Tuning a minibinder against a DNA polymerase beta domain

The target is a region of a DNA polymerase beta domain protein from Chrysiogenaceae. Its binding site spans helices, strands and loops, mixing nonpolar patches with charged side chains.

Target sequence: MLHEALKQTNLTAEETRALEKALKQVKTKFAKVVTNAVIYGSTIKQSEPVKRKDLNVLVIMNQKDNDVARSLEEVLEQVDKKIKLDLKILSLEEYVAEAHLESSFYRKVTQEGVEIYKNDELLEPVSS

Starting binder, 64 residues long: MSEERKRTAKLLRRMLRFFRRVSKRNPNEESFARSQVRILKHYLSRKGPEYAKIFEEVLEEERR

Co-folded model of the target and the binder:
């Protein structure tokens, strides 16, 4: 999933490895929390290699929980010493609010974004 | 509930029309657009069965 998604991008091997480490943490520590993750930014789909300061990552949480969001941010920002992940952590409710407003953030994500993680088990309720 | 139902339906129509627009423009983005609609479906399902029903009703309307 991750490598297939990244074929559309100009991410370096180091950037790819940092995302792999981040997703490993998500799958092991936040499997019941994170529904989706999206990288975005105007440079990630350019044909030429780009030197970028950080990598923008949207992380969507299944439920609003500020303590969990803080923990998630702390864990994911420390996955790699060279590659900085600039995290935007939103609950489902917060992300849908951005969509409703058609905010500049939402437009950037939908126009430039590449989905790197989707949790099929959270997205389909077990007991419904 | 009537006003919230209308607001929810309006958002959903807008997102479905966005999905159609992106799909026609770039087939590689079709999977991403589907995932965005799935996020909204999941959100509505979690709010309750009445909101899940709104999703299905709007989806049916937009298929025509």
């Amino acid at each position: 999933m991750l490598h297939e998604a990244l074929k559309q991008t100009n991410l370096t091997a180091e950037e790819t490895r940092a995302l792999e480490k981040a997703l490993k943490q998500v799958k092991t520590k936040f499997a019941k929390v994170v529904t989706n993750a999206v990288i975005y930014g105007s440079t990630i789909k350019q044909s030429e290699p780009v030197k970028r300061k950080d990598l923008n990552v949207l992380v969507i949480m299944n439920q609003k929980d500020n303590d969990v969001a803080r923990s998630l941010e702390e864990v994911l920002e420390q996955v790699d010493k060279k590659i900085k992940l600039d995290l935007k952590i939103l609950s489902l409710e917060e992300y849908v609010a951005e969509a409703h407003l058609e905010s500049s953030f939402y437009r950037k994500v939908t126009q430039e974004g590449v989905e790197i993680y989707k949790n099929d088990e959270l997205l389909e309720p077990v007991s419904s | 509930m009537s006003e919230e139902r209308k607001r929810t339906a309006k958002l959903l129509r807008r997102m479905l029309r966005f999905f159609r627009r992106v799909s026609k423009r770039n087939p590689n983005e079709e999977s991403f657009a589907r995932s965005q609609v799935r996020i909204l479906k999941h959100y509505l399902s979690r709010k309750g069965p009445e909101y899940a029903k709104i999703f299905e009703e709007v989806l049916e309307e937009e298929r025509r």

The binder's first helix meets target Ala99, His100 and Glu102. Its second helix covers a broader surface that includes target Leu92, Tyr95, Val109 and Leu123. All structures and binding outcomes here are computed predictions, not measurements.

Each design makes one substitution in the parent sequence, meaning the best binder so far. A substitution is kept only if it improves predicted binding.

1. Does R38Y make a worse binder than the parent sequence? Binder Arg38, in helix 2, forms a salt bridge with target Asp120, rests on Leu123 and lies near the like-charged Lys118. Yes, predicted binding is worse. The tyrosine touches target Glu124 instead, and binder Tyr43 loses contact with target Leu92. Giving up the salt bridge probably costs more than relieving the repulsion gains.

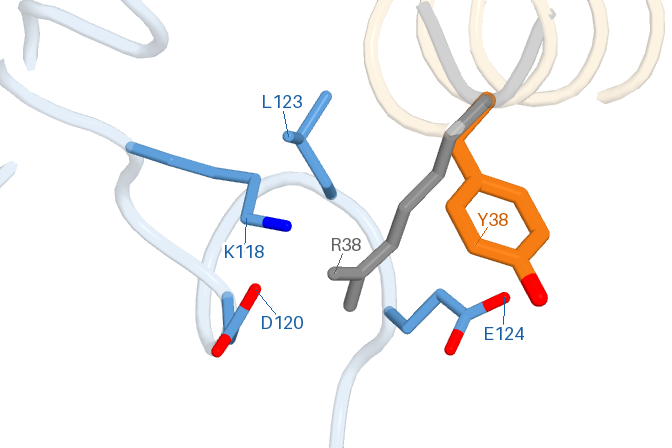
R38Y near target Lys118, Asp120, Leu123 and Glu124, with the old side chain gray, the new one orange and target residues blue. Each close-up shows one of several predicted models, with close polar atoms joined by dashes; the text counts only contacts that most of the models share.

2. What is the likely effect of R7E, which reverses the charge of a helix 1 arginine lying against target His100? Predicted binding shows no real change. The glutamate makes no lasting target contact, while binder Arg63 gains a backbone hydrogen bond with target Ser128, which may offset the loss.

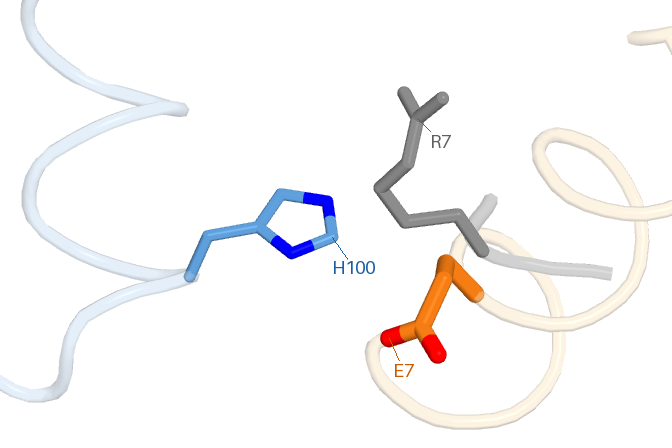
R7E beside target His100.

3. What does V58I mean for binding, given that binder Val58 sits in helix 3 without a consistent target contact? Binding is predicted to improve, and V58I enters the parent sequence. Isoleucine stays off the target too, so contacts do not explain the gain. Its extra carbon might improve packing within the binder.

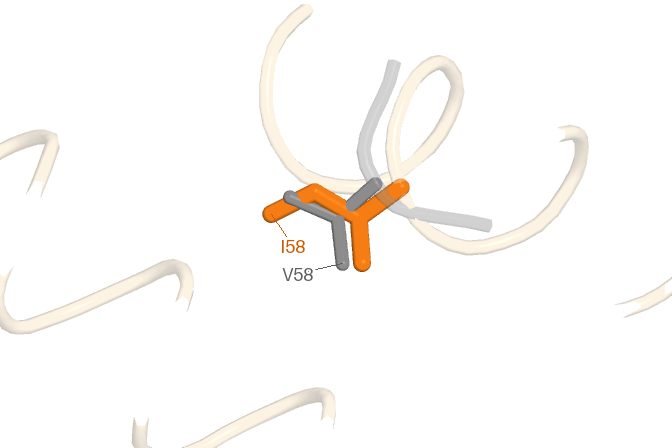
V58I, with no target residue close enough to be drawn.

4. Can F32Y be made without losing binding? Binder Phe32, in helix 2, nestles against target Val38, Val109, Thr110 and Glu115. No, binding is expected to drop. Tyrosine keeps those neighbors, touches target Gly113 and hydrogen bonds to the backbone of Val109. The new bond may not repay the cost of stripping water from the hydroxyl in this partly nonpolar patch.

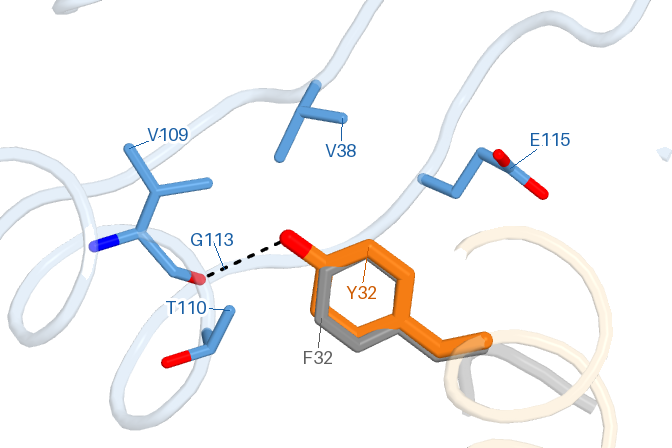
F32Y among target Val38, Val109, Thr110, Gly113 and Glu115.

5. Does I39Y tighten binding? Binder Ile39, in helix 2, sits against target Asn36 and Tyr95. No, predicted binding is far weaker. No reliable bound arrangement emerges, so the tyrosine's contacts are unknown. A plausible reason is that its long, rigid ring cannot fit the space isoleucine occupies.

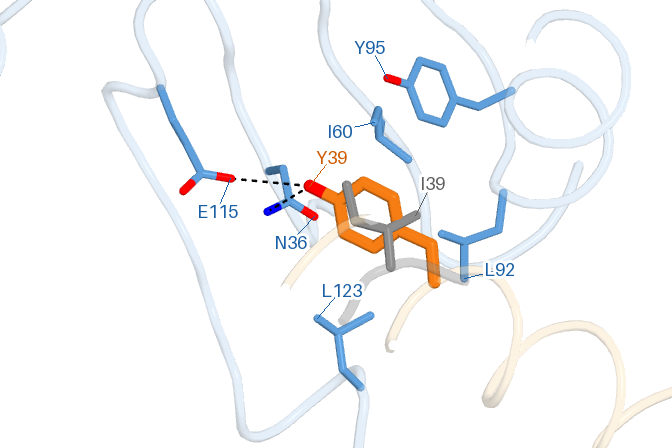
I39Y with target Asn36, Ile60, Leu92, Tyr95, Glu115 and Leu123.

6. Is the binder worse after L40Y, which replaces a helix 2 leucine that only grazes target Val96? No, it is predicted to bind about the same, and the parent sequence stands. Tyrosine leans on Val96 and hydrogen bonds to target His100, while binder Arg46 gains polar contacts with target Asn62 and Glu93. There seems to be room for a ring, although the added contacts bring no clear benefit.

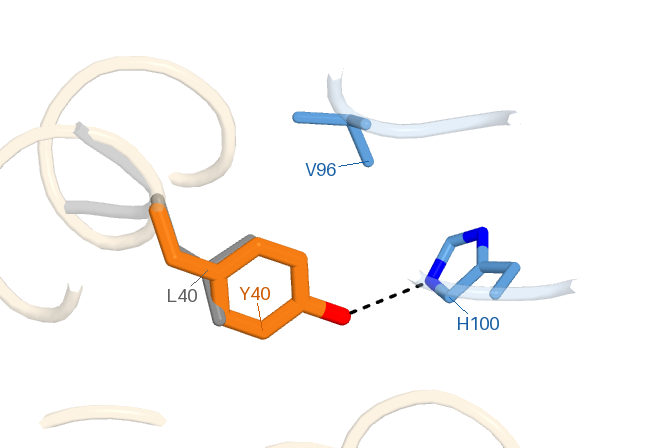
L40Y beside target Val96 and His100.

7. What is R38F likely to do? In the current parent sequence, Arg38 forms salt bridges with target Asp120 and Glu124 and touches Leu123. The prediction is a loss in binding. Phenylalanine merely rests against Glu124, and binder Tyr43 again leaves target Leu92. Both aromatic replacements fare worse, suggesting that this acidic stretch prefers a positive partner.

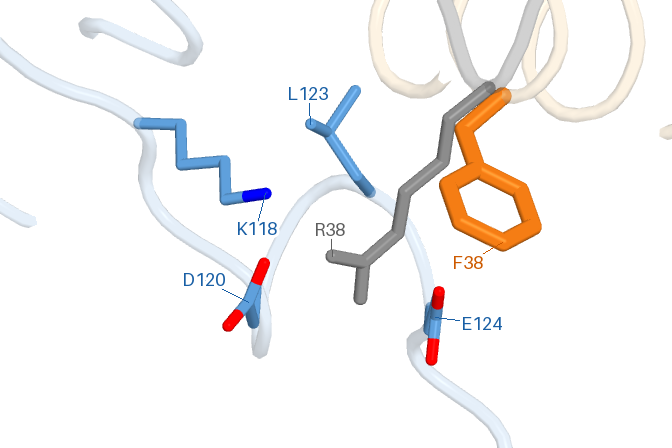
R38F near target Lys118, Asp120, Leu123 and Glu124.

8. How does binding respond to L11K, at a helix 1 leucine that covers target Ala99 and His100? It is predicted to fall sharply. Lysine keeps only His100, and binder Arg14 loses its hydrogen bond to the Ala99 backbone. New contacts from binder Met15 and Phe19 do not compensate. A charged group is probably a poor replacement for leucine against alanine's methyl group.

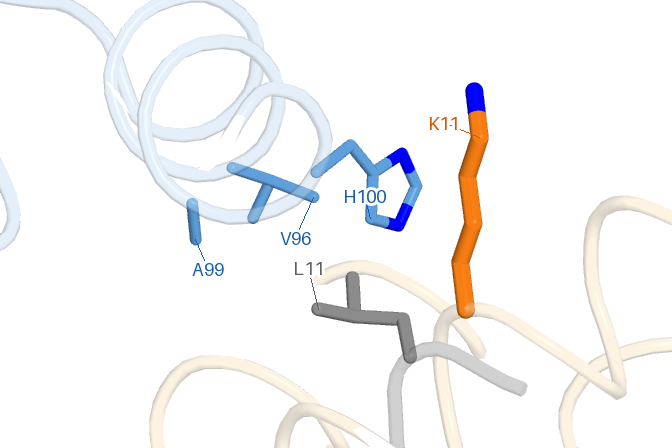
L11K with target Val96, Ala99 and His100.

9. Is S2T safe to make, given that binder Ser2, at the start of helix 1, has no stable target contact? Yes, predicted binding holds steady. Threonine does not engage the target either, as seems natural for a conservative change outside the interface. The parent sequence keeps serine.

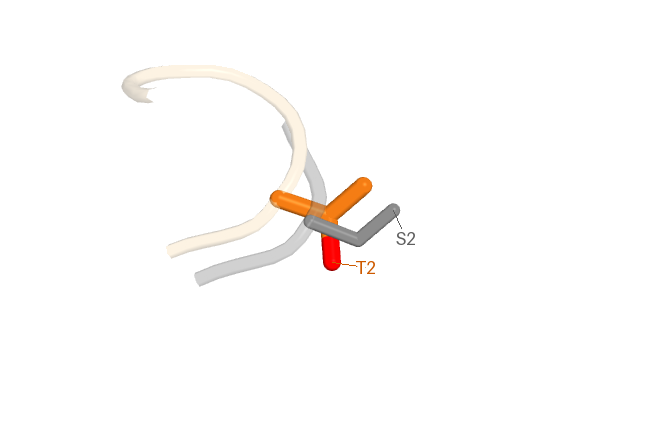
S2T, with no target residue near enough to show.

10. Does L11N, which swaps the leucine on target Ala99 and His100 for a neutral amide, bind more tightly than the parent sequence? No, modelled binding is much weaker. Asparagine touches only His100, and binder Arg14 loses its bond to Ala99 and its packing against target Glu102. Since lysine also fares badly, the shared problem is probably lost hydrophobic packing more than charge alone.

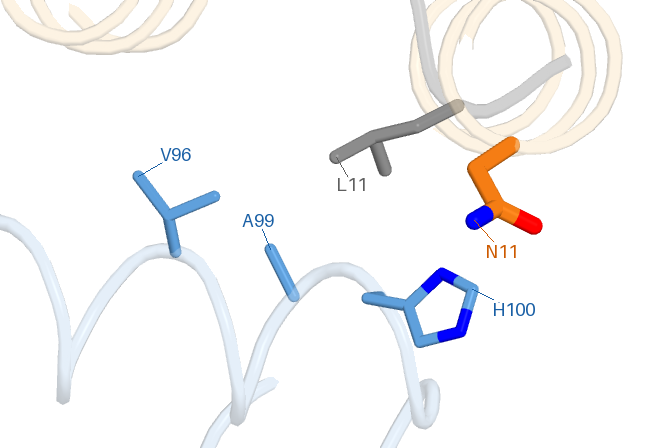
L11N with target Val96, Ala99 and His100.

11. Does K41R, at a helix 2 lysine resting on target Pro125, leave the binder worse off? No, it is predicted to bind better, and K41R is carried forward. Arginine keeps the proline contact. Elsewhere, binder Ser31 gains a hydrogen bond to target Lys118, binder Phe32 reaches target Gly113, and binder Arg46 trades a backbone bond at target Asn62 for contact with Gln63. Arginine's broad, flat tip may seat the helix better.

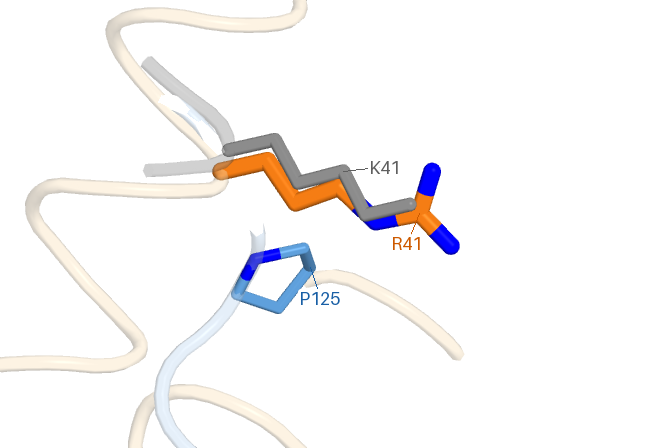
K41R beside target Pro125.

12. What should we expect from R7L, now that binder Arg7 both touches and hydrogen bonds to target His100? A large loss in binding is predicted. Leucine only brushes the histidine, and binder Ser31 loses its bond to target Lys118. Arginine's reach and polar tip may matter, but glutamate is tolerated here in an earlier parent sequence, so the His100 contact is an incomplete explanation.

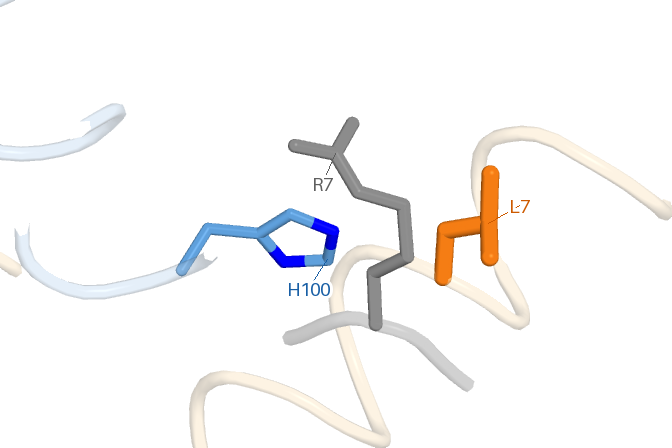
R7L beside target His100.

13. What is the consequence of E29S, which shortens a helix 2 glutamate in faint contact with target Gln8 and Lys45? Computed binding is greatly reduced. Serine holds no steady contact, and the interface rearranges: binder Ser31 loses target Lys118, binder Arg14 shifts its backbone bond from target Ala99 to His100, and binder Phe18 meets target Tyr106 and Arg107. The glutamate may supply a longer-range attraction to Lys45.

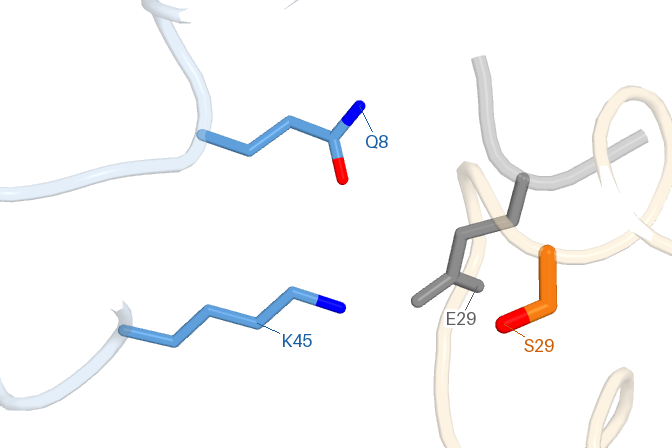
E29S near target Gln8 and Lys45.

14. Can the binder take H42A without losing affinity? Its His42, in helix 2, lies against target Leu92 and Leu123 and hydrogen bonds to Asn62 and the backbones of Leu122 and Glu124. Yes, binding is predicted to improve, and H42A joins the parent sequence. Alanine retains only Leu123, but binder Ile39 and Arg46 now reach target Leu92, and binder Arg38 gains a salt bridge with target Glu124. A small, helix-favoring residue probably lets its neighbors settle closer.

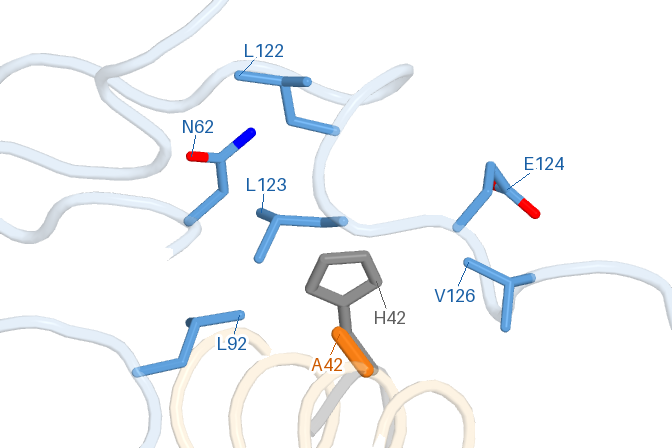
H42A among target Asn62, Leu92, Leu122, Leu123, Glu124 and Val126.

15. Does L11K tighten binding in this updated parent sequence, where Leu11 still covers target Ala99 and His100? No, predicted binding is again far weaker. The binder shifts on the target, leaving the lysine without a stable partner. Binder Arg7 loses target His100, and binder Arg14 loses its Ala99 bond and Glu102 packing. Leucine appears to anchor this part of helix 1.

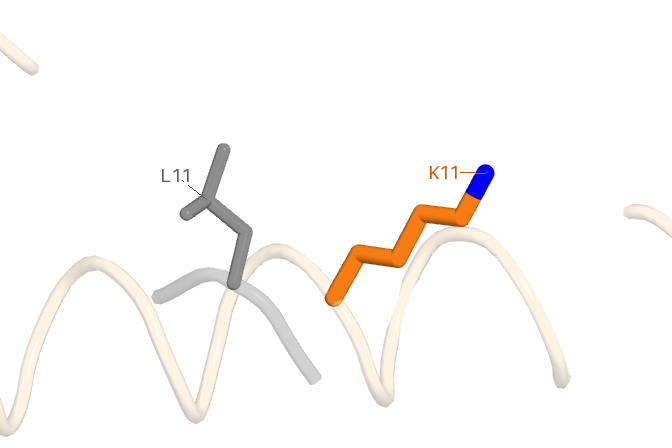
L11K with the old binder laid onto the new pose and no target residue close enough to be drawn.

16. Is binding worse after R41L, which replaces the binder arginine lying on target Pro125? Yes, it is predicted to be much worse. Leucine fails to hold the proline, and binder Ser31, Phe32 and Arg38 lose contacts with target Lys118, Gly113 and Asp120, respectively, although binder Ser45 reaches target Val126. Lysine and arginine both touch Pro125, so length, perhaps with positive charge, seems more useful here than hydrophobicity.

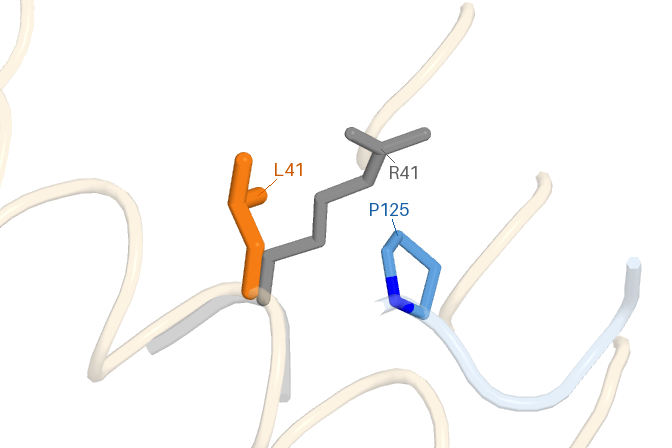
R41L beside target Pro125.

17. What is the likely effect of E29S with Ala42 now in the binder? Glu29 still just skims target Gln8 and Lys45. Predicted binding falls, though by less than in design 13. Serine makes the same faint contacts, so they do not explain the loss. Removing the negative charge remains a possible cause.

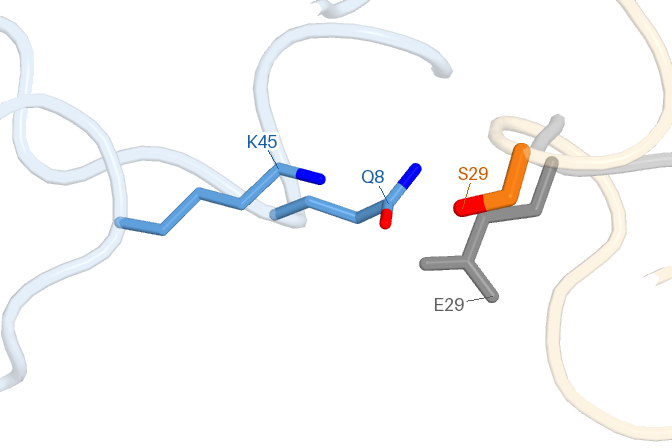
E29S with target Gln8 and Lys45.

The best design overall is design 14, which carries V58I, K41R and H42A. It is predicted to bind far better than the starting binder, and its interface is modelled with confidence.

Final sequence: MSEERKRTAKLLRRMLRFFRRVSKRNPNEESFARSQVRILRAYLSRKGPEYAKIFEEILEEERR

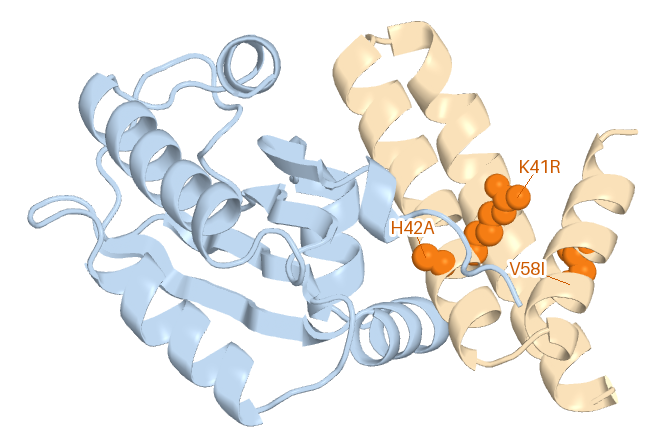
The final complex, with the target pale blue, the binder pale orange and the side chains changed by K41R, H42A and V58I as orange spheres.

What does this target want from a binder? The predictions favor nonpolar anchors of the right size: binder Leu11 on target Ala99 and His100, binder Phe32 on the patch around target Val38 and Val109, and binder Ile39 against target Asn36, Leu92 and Tyr95. They disfavor lysine or asparagine at position 11 and tyrosine at 32 or 39, although position 40 tolerates that ring.

Around these anchors, the predictions favor long, charged side chains: binder Arg38 for target Asp120 and Glu124, binder Arg41 over target Pro125, and binder Glu29 near target Lys45. They argue against aromatics at 38, leucine at 7 or 41, and serine at 29. Binder Arg14, Ser35, Gln36, Tyr43 and Arg46 also line the modelled interface, but no design tests them.

At binder position 42, the predictions prefer a small alanine to a histidine rich in hydrogen bonds, and at position 58, outside the interface, they prefer isoleucine to valine. Overall, they seem to reward a good fit of the whole binder more than extra contacts from any one side chain.